# Shaping a nanobody to a sigma 54 modulation protein

How does a binder grip a surface where greasy side chains sit among charges and exposed backbone? Burying hydrophobic atoms is favorable, but polar groups covered along the way need new partners to replace water. That is the problem posed by this site on the sigma 54 modulation protein / S30EA ribosomal protein from the Microgenomates group, shown here possibly as a single domain.

Target sequence: MGIMELVMRIGFLWSGLDNKKERREGVVRKRLMSLGRLLSNFSKESQRARVGIYKRERWGYRVKFEMELPGKKIFAEGKGKDLIKTVVEVREKVKRQIKGHVERLRGN

Starting nanobody: QVQLQESGGGLVQAGGSLRLSCAASGSTFSIYSMGWYRQAPGKQRELVAVIHGGGILRADSVKGRFTISRDNAKNTVYLQMDSLRPEDTAVYYCNAINRYNYDVWYWGQGTQVTVSS

Structure prediction before any mutation:
Amino acid sequence: MGIMELVMRIGFLWSGLDNKKERREGVVRKRLMSLGRLLSNFSKESQRARVGIYKRERWGYRVKFEMELPGKKIFAEGKGKDLIKTVVEVREKVKRQIKGHVERLRGN
Amino acid sequence: QVQLQESGGGLVQAGGSLRLSCAASGSTFSIYSMGWYRQAPGKQRELVAVIHGGGILRADSVKGRFTISRDNAKNTVYLQMDSLRPEDTAVYYCNAINRYNYDVWYWGQGTQVTVSS
């Protein structure tokens, strides 16, 4: 048992990336964890994401992000030739959805 | 369609407690995120709390004093209000948000909570 504090938990699904070194999972996780600041007002149980990363031969990557928040299911996806750039693009779509959802719940 | 009926409002002295209930009927309760909003005279309606599964969003103004919970077997959502203050005086509305169609919101008729000094 280790000491661990998680802000956001991410479950990954990898398709077309059998070699773990090609996944760069630590880098991908780090880029997505910045969303945690937007989730601080949600309970810990709301801070679970599922992220699918799909490599297509010769065309690049598809990234899908899903998260259940009170009042809304967050979903975003993107495609691109660079894995990390595509992850960042999806993260920005998710960020906008989270901000918009909070504003709607609060009447803004 | 879902119908929402609030109960448990009333007059209470500052420092006191009330528990609001909201019974849902009609549609499958599990597809909704349930919430409480309130509206004081002359003010805009404001969020108090929303719950879905174990996930909760709660307004900063009621953090530590109000607790939202739900009982799926009874199709009911609750708001336990402790350490009540005069500024908590408002009509409290129950609300249901369809998590598969988040543009669809249902509202109860409201229950009055009045907190006296």
């Amino acid at each position: 048992m280790g000491i661990m504090e998680l802000v956001m938990r991410i479950g990954f699904l990898w398709s077309g990336l059998d070699n773990k070194k090609e996944r760069r999972e630590g880098v991908v996780r780090k880029r997505l964890m910045s969303l945690g600041r937007l989730l601080s007002n949600f309970s810990k149980e709301s801070q679970r994401a599922r992220v699918g990363i799909y490599k297509r031969e010769r065309w690049g990557y598809r990234v899908k992000f899903e998260m259940e928040l009170p009042g809304k299911k967050i979903f975003a996806e993107g495609k691109g030739k660079d894995l990390i750039k595509t992850v960042v693009e999806v993260r920005e779509k998710v960020k906008r959805q989270i901000k918009g959802h909070v504003e709607r719940l609060r009447g803004n | 369609q879902v119908q929402l009926q609030e109960s448990g409002g009333g007059l209470v002295q500052a420092g006191g407690s009330l528990r609001l209930s909201c019974a849902a009927s009609g549609s499958t309760f599990s597809i909704y995120s349930m919430g409480w909003y309130r509206q004081a005279p002359g003010k805009q309606r404001e969020l108090v709390a929303v719950i879905h599964g174990g996930g909760i969003l709660r307004a900063d103004s009621v953090k530590g004093r109000f607790t939202i919970s739900r009982d799926n077997a009874k199709n009911t959502v609750y708001l336990q209000m402790d350490s009540l203050r005069p500024e908590d005086t408002a009509v409290y509305y129950c609300n249901a948000i369809n998590r598969y169609n988040y543009d669809v919101w249902y509202w109860g008729q409201g229950t009055q909570v009045t907190v006296s000094s």

All structures and binding effects here are computed, and only experiments could confirm them. Numbering runs sequentially along each chain, without an antibody scheme. Every swap is in the binder and is made on the current lead, initially the starting nanobody.

## CDR1 and CDR2 against the target's loops

Q: Binder S33 hydrogen-bonds to the backbone of target G71, while binder R58 only grazes target N41 and R106. What do S33Q and R58T do?

A: They bring a predicted loss, with no reliable placement on the target. Glutamine may be too long to reproduce serine's bond, though either swap could be responsible.

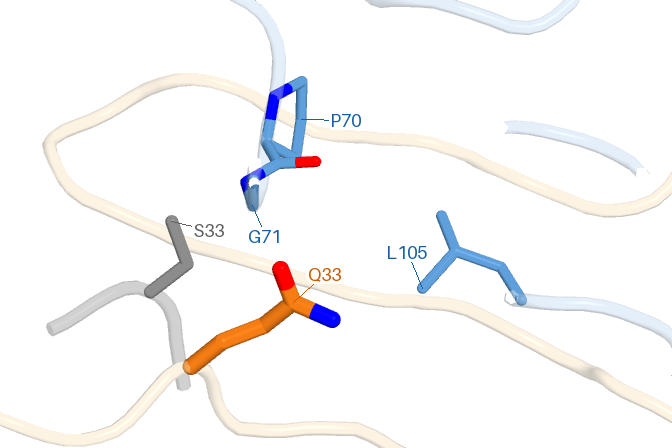
S33Q near target P70, G71 and L105, with the old side chain gray, the new one orange and target residues blue. Each close-up shows one of several predicted models, with close polar atoms joined by dashes; the text goes by what most predictions agree on, which may be fewer bonds.

Q: Binder V50 rests on target P70, the backbone of binder G54 bonds to target S43, and binder L57 covers target N41, F42 and L105. How do V50A, G54N and L57N fare?

A: Predicted affinity falls, and the docking becomes uncertain. Shrinking one hydrophobic side chain and making another polar plausibly weakens the packing.

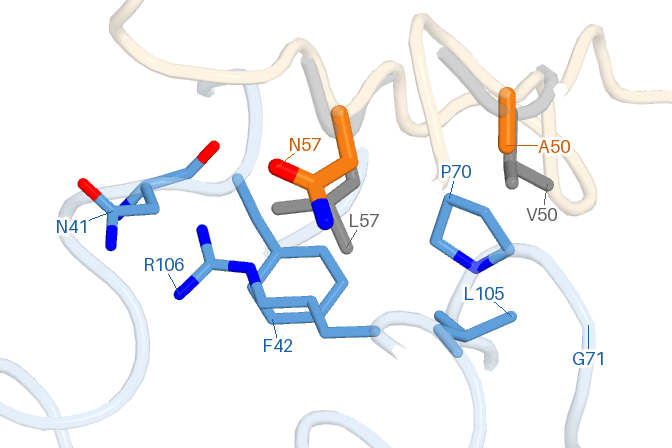
L57N and V50A, laid onto the earlier pose, near target N41, F42, P70 and L105.

Q: Binder H52 lies against target P70, binder G54 bonds to target S43, and binder G55 brushes target S43, E45, S46 and P70. What about H52L, G54S and G55A?

A: This mutant comes out behind in the prediction, without a dependable pose. Replacing both glycines might strain the loop, but losing the histidine ring could matter too.

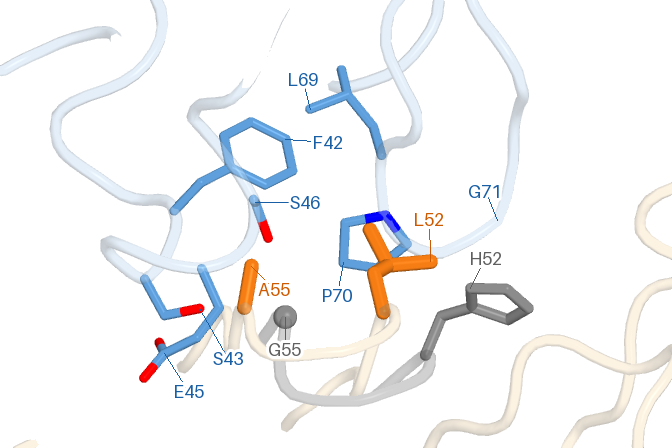
H52L and G55A, laid onto the earlier pose, near target S43, E45, S46 and P70.

## Around the target's C-terminal helix and loops

Q: Binder D103 forms a salt bridge with target R104, and binder W105 leans on target L105. What follows from D103N and W105F?

A: Predicted affinity is about level, and the lead stays. The asparagine only skims target R104, the phenylalanine meets target R104 and N108, and binder V50 reaches target L105. Either the salt bridge is worth little or the new packing offsets it.

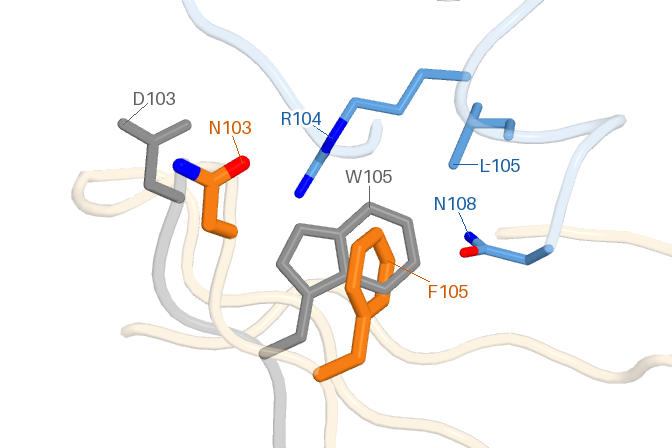
W105F and D103N beside target R104, L105 and N108.

Q: Binder S33 bonds to target G71, the backbone of binder I56 bonds to target S43, and binder R58 lightly touches target N41 and R106. How does the mutant with S33N, I56Q and R58L compare?

A: It is a predicted loss, and no convincing complex emerges. With no contacts to inspect, the cause stays open.

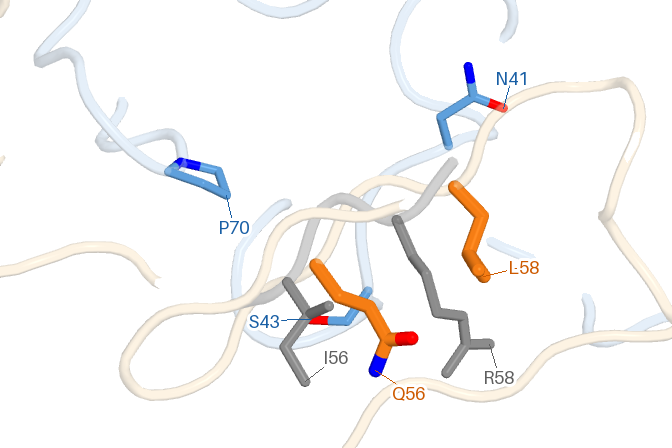
I56Q and R58L near target N41, S43 and P70.

Q: Binder S33 bonds to target G71, while binder Y102 packs against target K72 and bonds through its backbone to target R104. What happens with S33T and Y102F?

A: The pair gives a predicted gain and becomes the current lead. The threonine just brushes target P70 and G71, while the phenylalanine lies across target H101, R104 and L105. Packing on that helix may outweigh the lost bonds, although neither swap is isolated.

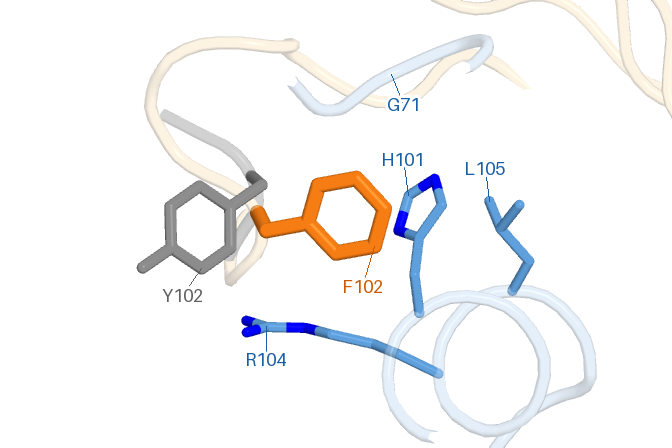
Y102F, with the old binder laid onto the new pose, near target G71, H101, R104 and L105.

Q: Binder R99 pairs with target E68 and rests on target G71, and binder F102 covers target H101, R104 and L105. Where do R99K and F102I lead?

A: Predicted affinity falls. Lysine holds no lasting contact and isoleucine keeps only target R104, although binder T33 now packs against target P70. Arginine's reach and the ring's breadth may both count, so preserving charge or greasiness need not preserve fit.

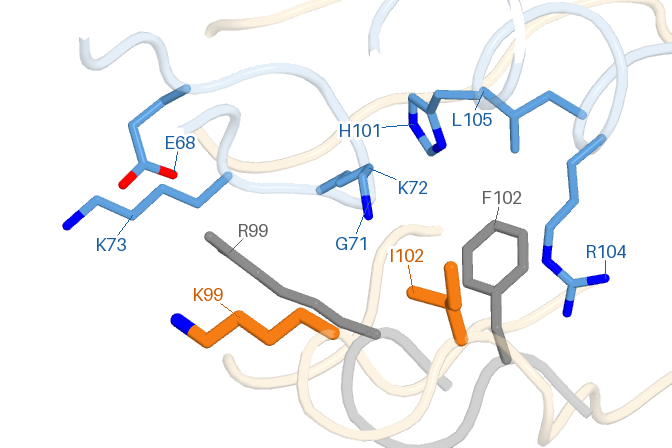
F102I and R99K near target E68, G71, H101, R104 and L105.

Q: Binder G55 hardly meets target S43, E45, S46 and P70, while binder F102 sits on the target helix. What do G55L and F102Y yield?

A: They come out ahead in the prediction, and both carry forward. Leucine nestles against target E45, S46, E68, L69 and P70. Tyrosine bonds to target H101 and the G71 backbone while packing on H101 and R104. Filling the space beside glycine probably helps, but the restored hydroxyl may contribute too.

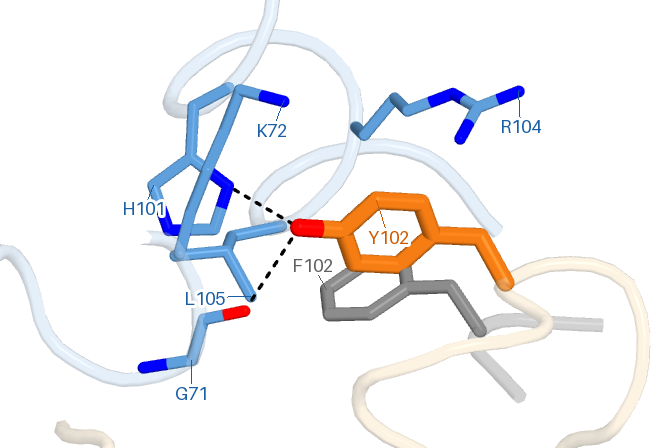
F102Y near target G71, K72, H101 and R104.

## The target's F42 patch and C-terminal tip

Q: In the current lead, binder L57 contacts target N41 and F42. What does L57F do alone?

A: Predicted affinity rises, making this the current lead. The ring keeps those neighbors and adds target V102 and L105. Binder L47 and V50 also pack against target L105, and the backbone of binder R58 bonds to target N41. Phenylalanine seems to span the hydrophobic surface between loop and helix.

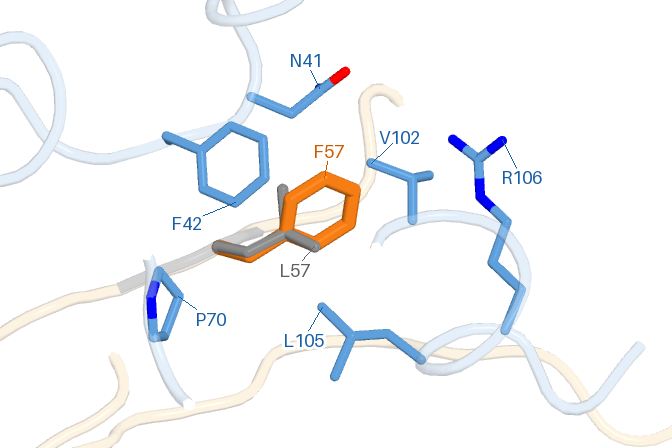
L57F among target N41, F42, V102 and L105.

Q: Binder I97 grazes target L105, while binder D103 and V104 have no persistent target partners. What comes of I97T, D103N and V104D?

A: The result is a predicted gain, and all three join the lead. The threonine merely skims target N108 and the other two remain unengaged, so their own contacts do not explain it. The effect may be indirect, since binder Y37 now bonds to target N108 and, like binder W107, packs against it.

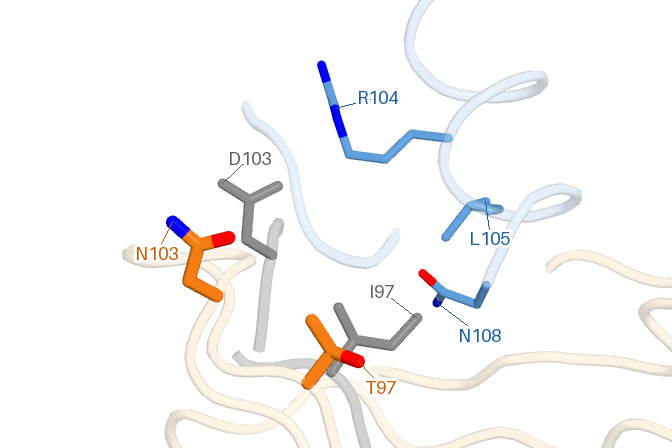
I97T and D103N near target R104, L105 and N108.

## CDR2 and CDR3 across the site

Q: Binder L55 sits among target E45, S46 and E68 to P70, binder I56 bonds to target S43, and binder F57 spans target N41, F42, V102 and L105. How do L55A, I56V and F57L perform?

A: The predicted loss is large. Valine preserves the backbone bonds, but alanine keeps only target P70 and leucine only target N41 and F42. Binder L47 lets go of target L105, and binder R58 of target N41. The smaller side chains at 55 and 57 likely leave gaps.

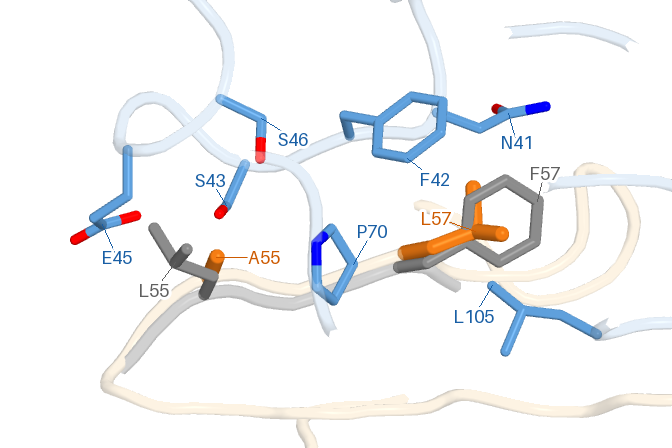
L55A and F57L near target F42, E45, S46, P70 and L105.

Q: Binder I56 bonds to target S43, and binder Y102 now bonds to target G71 and R104, also packing on the latter. What about I56L and Y102L?

A: This mutant lands far behind in the prediction, with no trustworthy pose. Leucine lacks both tyrosine's hydroxyl and isoleucine's branching near the backbone, and either could matter.

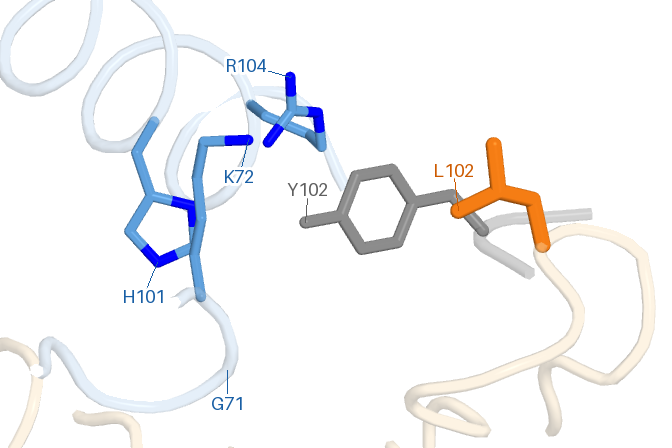
Y102L, laid onto the earlier pose, near target G71, H101 and R104.

Q: Binder F57 reaches from target N41 and F42 to V102 and L105, and binder T97 brushes target N108. What follows from F57M and T97A?

A: Predicted affinity falls. Methionine keeps target N41, F42 and V102 but misses L105, alanine has no stable contact, and binder R58 loses its bond to target N41. A flexible chain may fill this patch less well than a ring.

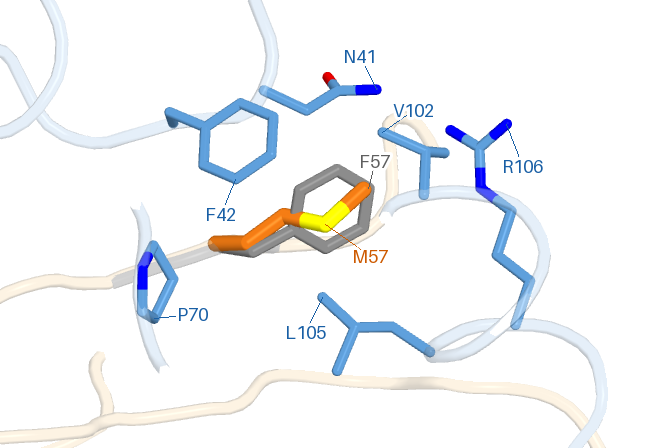
F57M near target N41, F42, V102 and L105.

Q: Binder V50 packs against target P70 and L105, binder I56 bonds to target S43, and binder Y102 bonds to target G71 and R104. How do V50E, I56T and Y102F fare?

A: Predicted affinity drops steeply, and the binder cannot be placed with confidence. Burying a glutamate between hydrophobic residues is a plausible cause, especially as phenylalanine at 102 featured in an earlier lead, but the swaps cannot be separated.

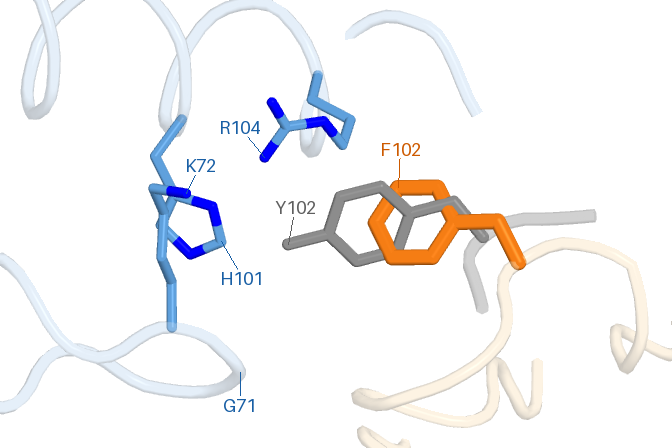
Y102F, laid onto the earlier pose, near target G71, H101 and R104.

Q: Binder F57 contacts target N41, F42, V102 and L105. What does F57A do alone?

A: It causes a large predicted loss and leaves no credible pose. A methyl group presumably cannot bridge the surface that the ring covers.

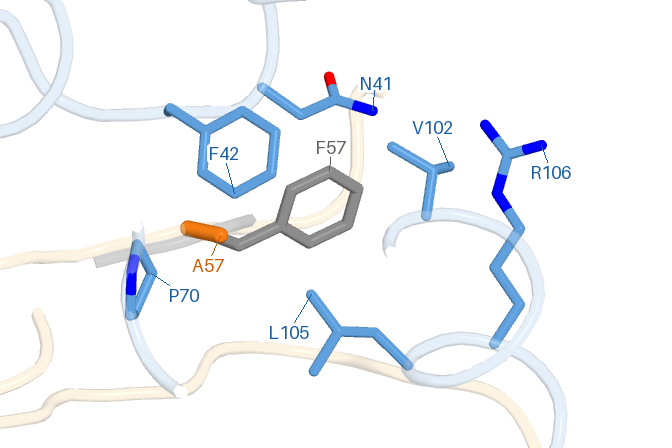
F57A, laid onto the earlier pose, near target N41, F42, V102 and L105.

Q: Binder L55 lies by target E45, S46 and E68 to P70, binder F57 on the target's F42 patch, and binder Y102 against target G71 and R104. What results from L55M, F57W and Y102D?

A: The mutant comes out behind in the prediction. Methionine misses target S46, tryptophan trades target L105 for R106, and binder Y37 releases target N108. Aspartate forms a salt bridge with target R104, which apparently does not repay the contacts lost.

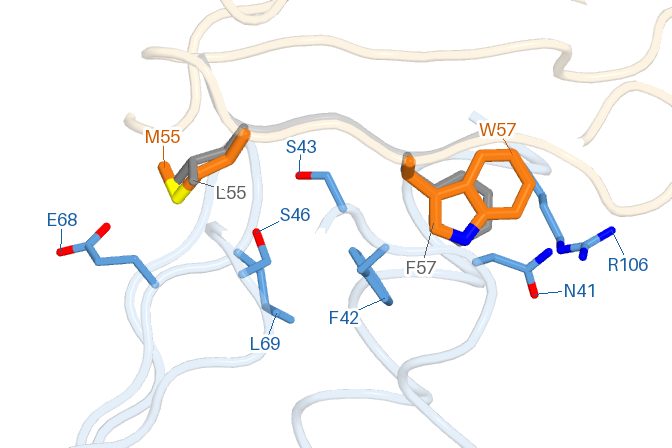
L55M and F57W near target N41, F42, S46, L69 and R106.

## What this target wants

The best design carries S33T, G55L, L57F, I97T, D103N and V104D. It comes out far ahead of the start in the prediction, with a confidently modelled interface.

Final nanobody: QVQLQESGGGLVQAGGSLRLSCAASGSTFSIYTMGWYRQAPGKQRELVAVIHGGLIFRADSVKGRFTISRDNAKNTVYLQMDSLRPEDTAVYYCNATNRYNYNDWYWGQGTQVTVSS

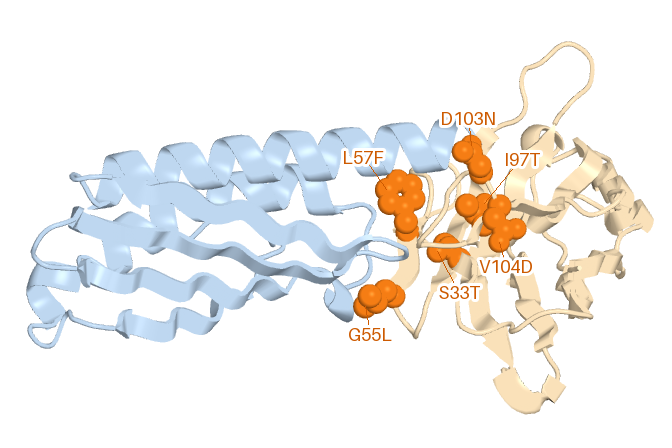
The final complex, with the target pale blue, the binder pale orange and side chains that differ from the start as orange spheres.

The predictions most clearly favor phenylalanine at binder position 57, spanning target F42, V102 and L105. With less certainty, because those swaps come in groups, they favor leucine at 55 beside target L69 and P70, hydrophobic valine at 50, arginine at 99 for target E68, and an aromatic ring at 102, where tyrosine can also bond to target G71.

Around these, the modelled interface uses the backbones of binder I56 and R58 to hold target S43 and N41, binder H52 to cover target P70, and framework Y37, L47 and W107 to meet the target's end, from L105 to N108. Binder position 103 appears not to need its charge.

The predictions argue against shrinking position 57 and, more tentatively, against shrinking 55, putting a charge at 50, or giving up the ring at 102, even for a salt bridge.